# Changing a nanobody against a DUF1653 domain-containing protein

The target was a DUF1653 domain-containing protein from Neisseriaceae.

Target sequence: MSSNETSKPTEGFYIEASFDRIIAKEKKDREGNTYKAYYVGVIVRTEEATSLYQLKTKSPELYTKYKSGDPLRVRVMPRAFKDFLYFTIVE

Starting nanobody, numbered sequentially rather than by an antibody scheme: EVQLVESGGGLVQAGGSLRLFCAASGFRVSSNIMAWLRQAPGKRREWVALISFSGNTSYADSVKDRFTISRDNAKNTVSLQMNSLKPEDTAIYFCARPRNPGSLLWGQGTQVTVSS

The predicted pose of the binder on its target:
């Protein structure tokens, strides 16, 4: 049947995974000041492998309600920097 | 042991097409996020296309509707179909597997040159 006409286009890149935990890492800014960066750790299981991703978040408080194993679908924005490609959650 | 090898680059006239290929060994493309990135002379490396383990895709605005990322799970390859090529698409194109934490797994890259 034809597509659902009331459906909004799904924009962006989505990751569908199981919540693992919130991760905090100490970092230094350009001026040498210490700050904490927060990540949502997620687990993706396929028939062939298990993959782990740490998705950067500016709003870790949004994820304190999750238990390990809970399903999670989040939109992420990629950022390329040198030899890295980071994924930041778009809340 | 874990390796990505790009191929399919070359010289093409503006408006032309090329298809890039990326062969993966030591891991399954179907179980990872896979990416194409590019770097033009004097420019920062930029992401071009992404494909998730579920098949969800995304593209940088500069290539949207002209480039298509796909994968072949049986052959363990990722491809980038590039249509309507412009001189500004001239770059070294890299197949990559994002790591987390950690640096990308990269291939050696393949040169694409688009002449006007």
């Amino acid at each position: 049947m034809s597509s659902n006409e009331t459906s909004k286009p799904t924009e962006g890149f989505y990751i569908e995974a199981s919540f693992d935990r919130i991760i905090a890492k100490e970092k230094k800014d350009r001026e040498g000041n210490t700050y904490k960066a927060y990540y949502v750790g997620v687990i993706v299981r396929t028939e062939e492998a298990t993959s782990l991703y740490q998705l950067k978040t500016k709003s870790p408080e949004l994820y304190t309600k999750y238990k390990s194993g809970d399903p999670l679908r989040v939109r992420v924005m990629p950022r390329a920097f040198k030899d890295f490609l980071y994924f930041t959650i778009v809340e | 042991e874990v390796q990505l090898v790009e191929s399919g680059g070359g010289l093409v006239q503006a408006g032309g097409s090329l298809r890039l290929f990326c062969a993966a060994s030591g891991f399954r493309v179907s179980s990872n996020i896979m990416a194409w990135l590019r770097q033009a002379p004097g420019k920062r490396r930029e992401w071009v296309a992404l494909i998730s383990f579920s098949g969800n895709t995304s593209y940088a605005d500069s290539v949207k509707d002209r480039f298509t990322i796909s994968r072949d799970n049986a052959k363990n390859t990722v491809s980038l179909q590039m249509n309507s090529l412009k001189p500004e698409d001239t770059a070294i194109y890299f197949c990559a597997r994002p790591r987390n934490p950690g640096s990308l797994l990269w291939g050696q890259g393949t040169q694409v040159t688009v002449s006007s």

All structures and binding effects described here were computed, not measured.

## Step 1: arginine 28 to lysine, leucine 50 to asparagine

With the binder carrying both changes, its predicted affinity fell sharply. In CDR1, Lys28 still lay against target Glu48 but lacked arginine's salt bridge. In CDR2, Leu50 had touched target Phe13, Pro78 and Phe87, whereas Asn50 reached only Phe13. A polar amide probably suited this hydrophobic patch poorly. The starting sequence remained the working design.

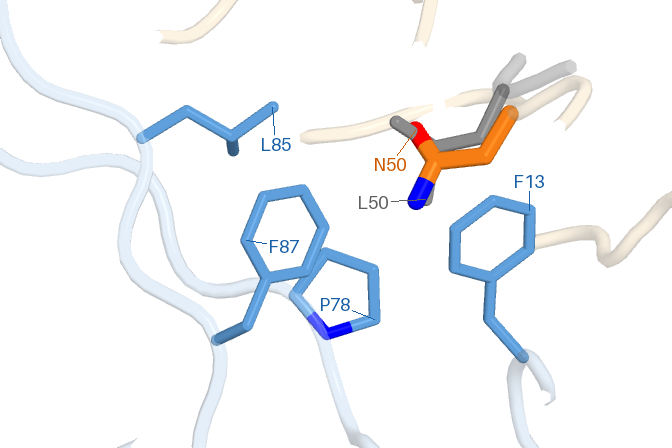
Leucine 50 to asparagine near target Phe13, Pro78 and Phe87, with the old side chain gray, the new one orange and target residues blue. Throughout, dashed lines are the polar contacts of just the one model drawn; only those that persist from model to model count as bonds in the text.

## Step 2: serine 31 to methionine, isoleucine 51 to threonine

Applied to the working design, these changes strongly disfavored binding in the prediction and were dropped. Methionine, having no hydroxyl, kept CDR1's contact with target Thr46 but lost serine's hydrogen bond to it. A backbone bond to target Ser51 also disappeared. Binder position 51 only grazed target Phe13 in either form.

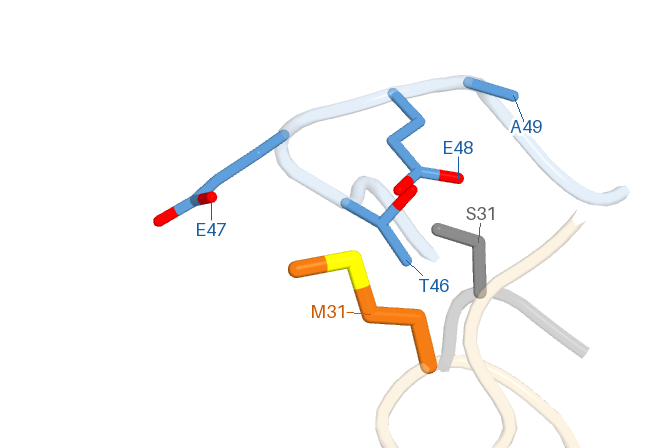
Serine 31 to methionine beside target Thr46 and Glu48.

## Step 3: serine 31 to threonine, serine 54 to alanine

With this pair in place, the binder was predicted to bind worse, so neither was kept. Thr31 hydrogen-bonded to target Ser51 instead of Thr46 and added contact with Ala49. Binder position 54, in CDR2, stayed marginal to target Glu16. Farther away, framework Arg45 lost its salt bridge to target Asp83, which may have contributed.

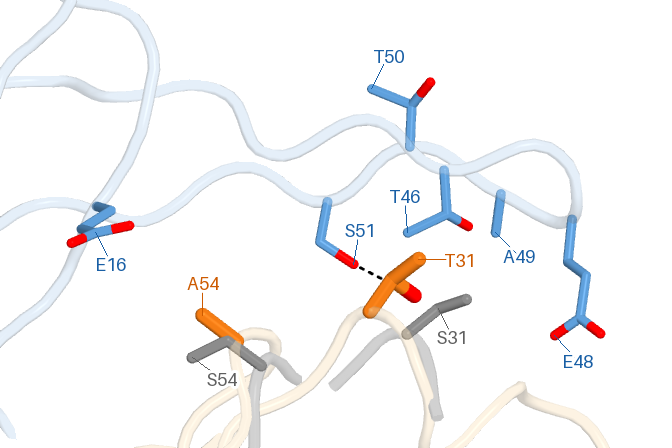
Serine 31 to threonine and serine 54 to alanine near target Thr46, Ser51 and Glu16.

## Step 4: arginine 28 to asparagine, alanine 35 to valine

These changes made the modelled binder less sticky and were discarded. Short, neutral Asn28 hardly reached target Glu48, giving up the salt bridge. The larger Val35 gained contact with target Leu85, but the binder's CDR3 lost contacts with target Tyr53 and Asp83.

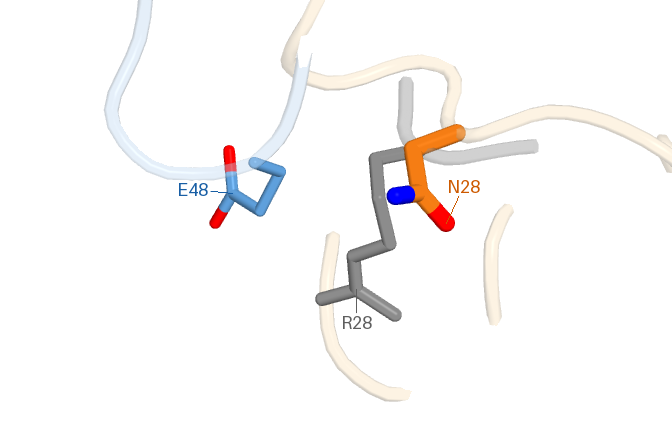
Arginine 28 to asparagine opposite target Glu48.

## Step 5: asparagine 32 to tyrosine, proline 101 to leucine

When these changes were made, predicted binding improved, and both entered the working design. In CDR1, Asn32 had only skirted the target, whereas Tyr32's ring rested on target Ala49. In CDR3, Leu101 kept proline's contact with target Gln54.

Removing proline's rigid ring may have let the loop settle differently: binder Gly102 gained a backbone hydrogen bond with target Leu85, and Asn100 shifted from target Tyr53 to Leu52. The improvement came despite the loss of Arg28's salt bridge, and neither change could be credited alone.

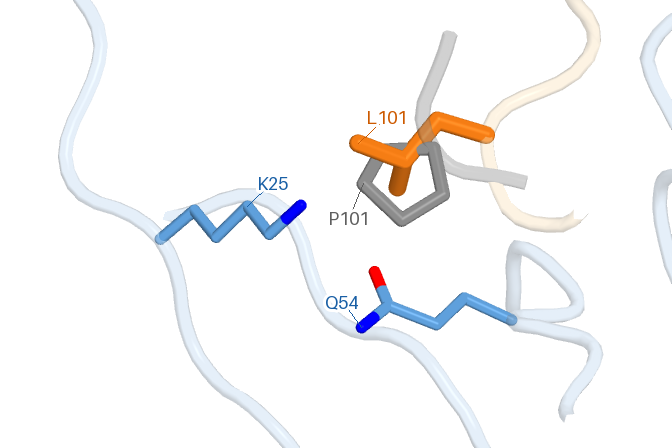
Proline 101 to leucine near target Lys25 and Gln54.

## Step 6: serine 58 to glycine, serine 103 to phenylalanine

Following these changes, the binder was expected to bind about as strongly as before, and they were not adopted. Without a side chain, Gly58 in CDR2 lost most contact with target Phe13. Phe103 in CDR3 lay against target Phe84, as serine already had, so the added ring found no new partner.

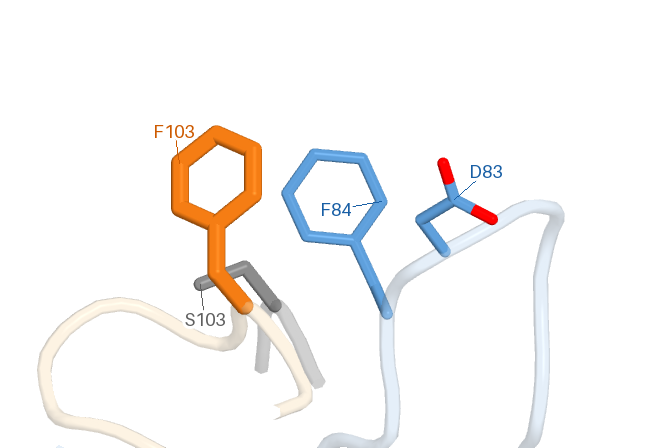
Serine 103 to phenylalanine beside target Asp83 and Phe84.

## Step 7: threonine 57 to serine, serine 58 to aspartate, asparagine 100 to tyrosine, leucine 104 to tyrosine

With the binder carrying this set, predicted affinity dropped steeply, and the working design stood. The complex could not be modelled reliably, so the new contacts were unknown. Previously, binder Leu104 had nestled against target Asp83, Phe84 and Leu85, Asn100 against Leu52, and Ser58 against Phe13. Crowding in CDR3 or a charge beside Phe13 were possible causes.

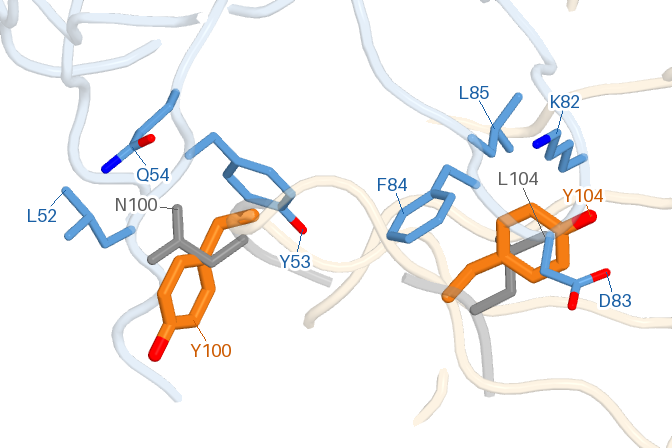
Leucine 104 and asparagine 100, each to tyrosine, near target Leu52, Asp83, Phe84 and Leu85.

## Step 8: serine 52 to valine, asparagine 56 to valine

Applied together, these CDR2 changes were computed to disfavor binding heavily and were set aside. Val52 preserved serine's contact with target Phe13. Val56, however, had no polar side chain to replace asparagine's hydrogen bond to the backbone of target Tyr14, a likely source of the loss.

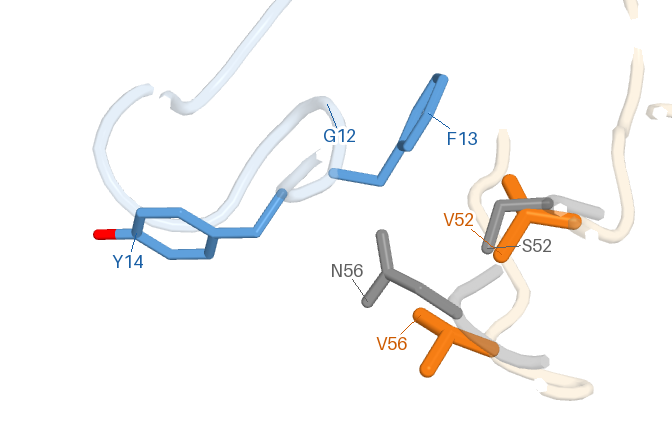
Asparagine 56 and serine 52, each to valine, beside target Phe13 and Tyr14.

## Step 9: isoleucine 51 to leucine, asparagine 100 to arginine, glycine 102 to lysine, serine 103 to valine

With these in place, the modelled binder bound far worse, and none was retained. Leu51 stayed peripheral, Arg100 still touched target Leu52, and Val103 added contact with target Leu85. Lys102 leaned on target Phe84, but the backbone hydrogen bonds from binder 102 to Leu85 and from binder 104 to Asp83 both vanished. Glycine's conformational freedom may have been needed for that pairing.

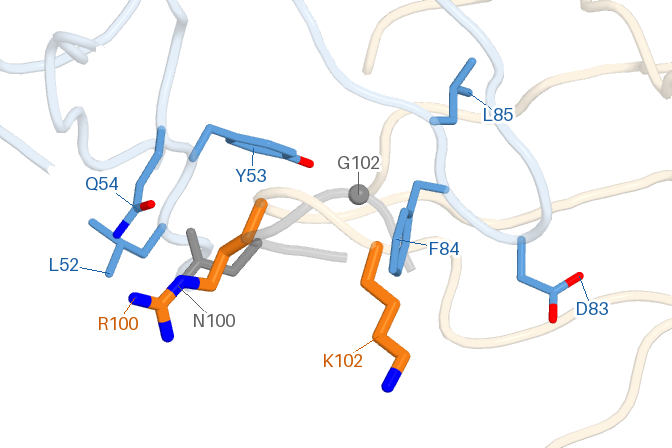
Asparagine 100 to arginine and glycine 102 to lysine near target Leu52, Phe84 and Leu85.

## Step 10: leucine 50 to tryptophan, isoleucine 51 to lysine, asparagine 56 to histidine, asparagine 100 to serine

This combination left the binder much less sticky in the prediction and was rejected. Trp50 kept leucine's partners and added target Leu85, but His56 lost the bond to target Tyr14's backbone. Ser100 largely withdrew from target Leu52, and Lys51 made no lasting contact. Binder Asp61 also approached the like-charged target Glu11. Wider hydrophobic coverage apparently did not offset these costs.

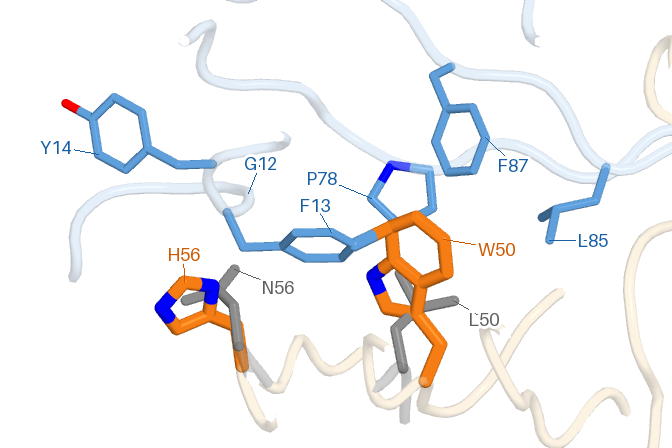
Leucine 50 to tryptophan and asparagine 56 to histidine near target Phe13, Tyr14 and Leu85.

## Step 11: arginine 28 to histidine, serine 31 to alanine, isoleucine 33 to tryptophan, serine 54 to asparagine

When these changes were made, predicted binding was badly compromised, so the working design stayed. His28 gained hydrogen bonds to target Glu48, but Ala31 lost the one to Thr46, and Asn54 remained marginal. In CDR1, Ile33 had fitted among target Phe13, Ile15, Tyr53 and Phe87. Trp33 reached Leu85 but left Ile15, and its bulk may have displaced other loops, since binder Asn56, Pro98 and Asn100 all lost interactions.

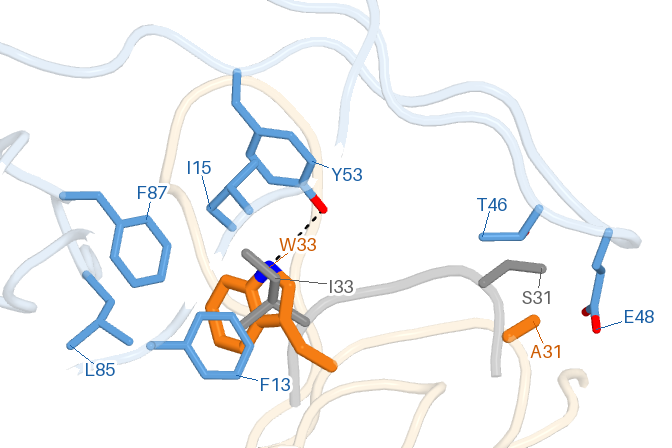
Isoleucine 33 to tryptophan and serine 31 to alanine near target Phe13, Thr46, Tyr53 and Phe87.

## Step 12: serine 52 to isoleucine, serine 54 to asparagine

Following these changes, the binder was predicted to bind more weakly, and both were dropped. Ile52 touched target Phe13 as serine had, and Asn54 only brushed Glu16. Binder Ile33 lost contact with target Phe13 and Ile15. Together with step 8, this suggested little room for a branched side chain at binder position 52.

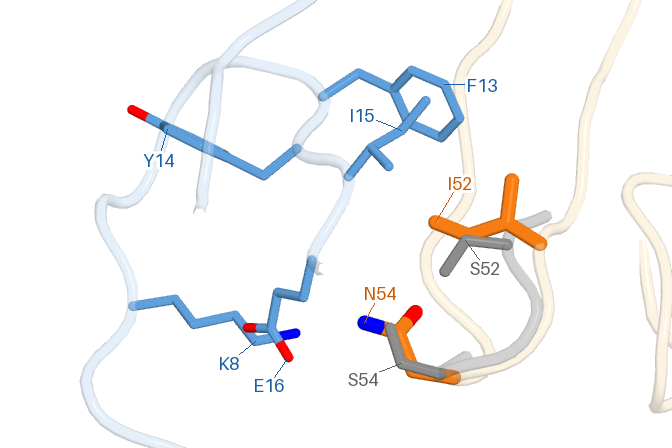
Serine 52 to isoleucine and serine 54 to asparagine near target Phe13 and Glu16.

## Step 13: arginine 28 to glutamate, tyrosine 32 to leucine

With the binder carrying this pair, computed affinity fell a long way, and neither change was kept. Glu28 set a negative charge against target Glu48, where repulsion was likely. Leu32 gave up tyrosine's contact with target Ala49, and the binder's CDR3 lost contacts with target Leu52 and Phe87.

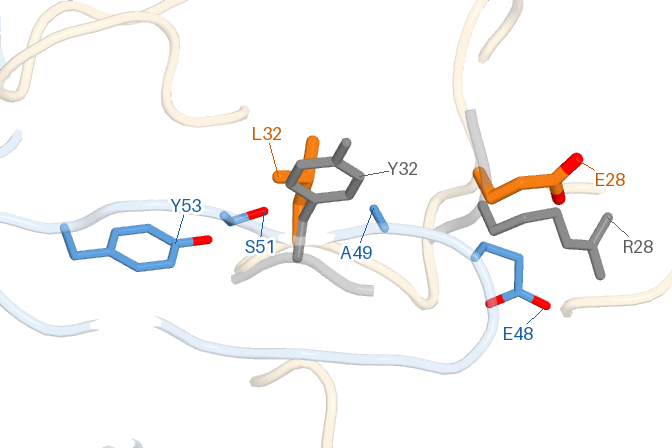
Tyrosine 32 to leucine and arginine 28 to glutamate near target Glu48 and Ala49.

## Step 14: phenylalanine 53 to tryptophan, serine 103 to arginine

Applied to the working design, these changes favored binding in the prediction and were carried forward. In CDR2, Phe53 had lain against target Glu16 and Val44. Trp53 kept Val44, reached target Ile15 and Tyr53, and hydrogen-bonded to Glu16's backbone. A broad ring bearing an NH plausibly suited this hydrophobic surface with a polar edge. Arg103 kept the contact with target Phe84, and framework Arg45 gained a hydrogen bond to target Lys82's backbone. Tryptophan's own share was not isolated.

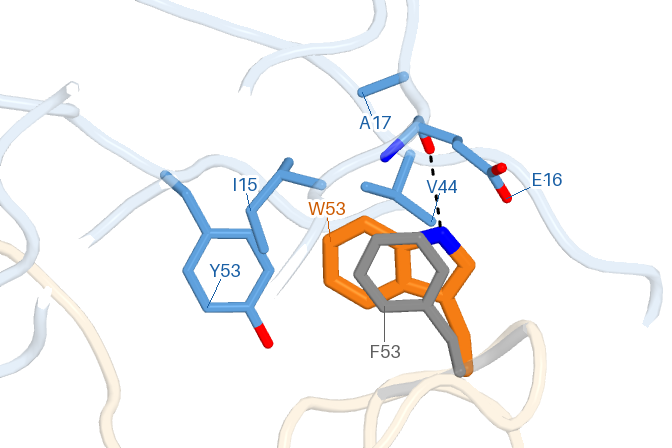
Phenylalanine 53 to tryptophan among target Ile15, Glu16, Val44 and Tyr53.

## Step 15: arginine 28 to lysine, serine 31 to arginine, leucine 50 to histidine, serine 58 to glutamate

With this set in place, the binder was expected to bind far worse, and it was discarded. No trustworthy arrangement of the complex emerged, leaving the cause uncertain. The changes removed the hydroxyl that had bonded to target Thr46 and put polar or charged groups at two binder positions that had touched target Phe13.

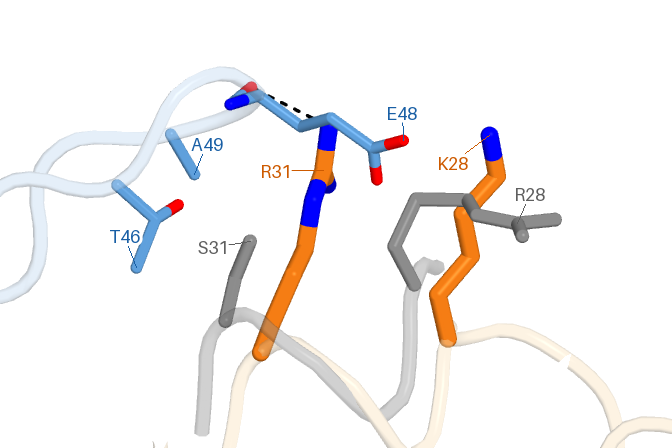
Serine 31 to arginine and arginine 28 to lysine near target Thr46 and Glu48.

## Step 16: arginine 28 to tyrosine, leucine 50 to asparagine

These changes made the modelled binder far less sticky and were not retained. Tyr28 maintained contact with target Glu48, while Asn50 again lost target Pro78 and Phe87. This echo of step 1 pointed toward the loss of leucine, although position 28 had changed both times.

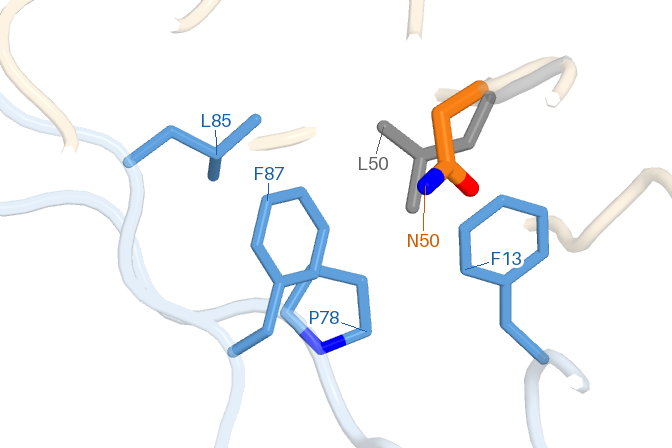
Leucine 50 to asparagine facing target Phe13, Pro78, Leu85 and Phe87.

## Step 17: arginine 28 to threonine, asparagine 56 to serine, proline 98 to valine, arginine 99 to glutamine

When these changes were made, predicted binding improved, and all joined the working design. Thr28 hydrogen-bonded to target Glu48, which arginine had by then merely touched. Unlike valine or histidine, Ser56 preserved the bond to target Tyr14's backbone, and it added contact with Phe13. In CDR3, Val98 loosened proline's hold on target Leu85 and Phe87, while Gln99 just grazed target Tyr53. The small hydroxyl side chains offered a plausible, unproven explanation for the gain.

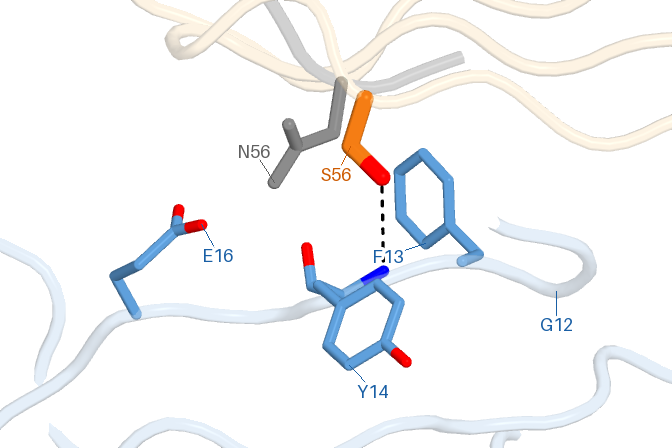
Asparagine 56 to serine beside target Phe13 and Tyr14.

## What the predictions favored for this target

The best design combined steps 5, 14 and 17. It was predicted to bind far better than the start, with a confidently modelled interface.

Final sequence: EVQLVESGGGLVQAGGSLRLFCAASGFTVSSYIMAWLRQAPGKRREWVALISWSGSTSYADSVKDRFTISRDNAKNTVSLQMNSLKPEDTAIYFCARVQNLGRLLWGQGTQVTVSS

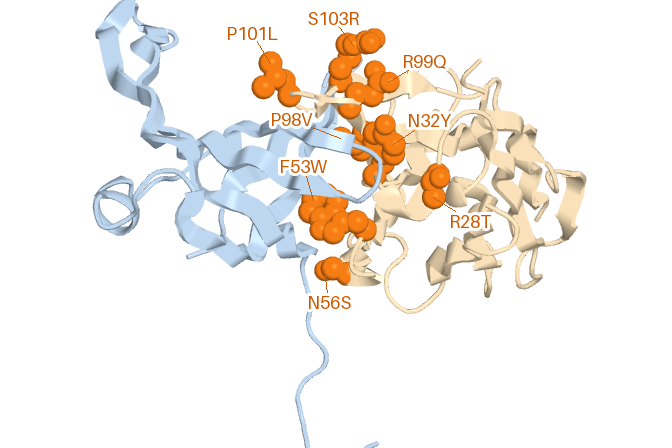
The final complex, with the target pale blue, the binder pale orange and side chains that differ from the start as orange spheres.

Because changes always came in groups, preferences at single positions remained inferences. The predictions favored medium-sized hydrophobic side chains at the center, with binder Ile33 and Leu50 covering target Phe13, Tyr53, Pro78, Leu85 and Phe87, supported by framework Trp47. Larger rings suited the margins: binder Trp53 over target Ile15 and Val44, and Tyr32 on Ala49.

Around this core, they favored small hydrogen-bonding side chains, with binder Thr28 and Ser31 at target Glu48 and Thr46, Ser56 at Tyr14's backbone, and a compact Ser52 beside Phe13. In CDR3, binder Leu101, Gly102 and Leu104 paired their backbones with target Leu52, Leu85 and Asp83, while position 103 accepted varied side chains.

The predictions argued against polar residues at binder position 50, extra bulk at 33, 52 or 102, replacing Ser31, acidic residues at 28 or 58, and any change that broke the hydrogen bond from position 56 to the target's backbone.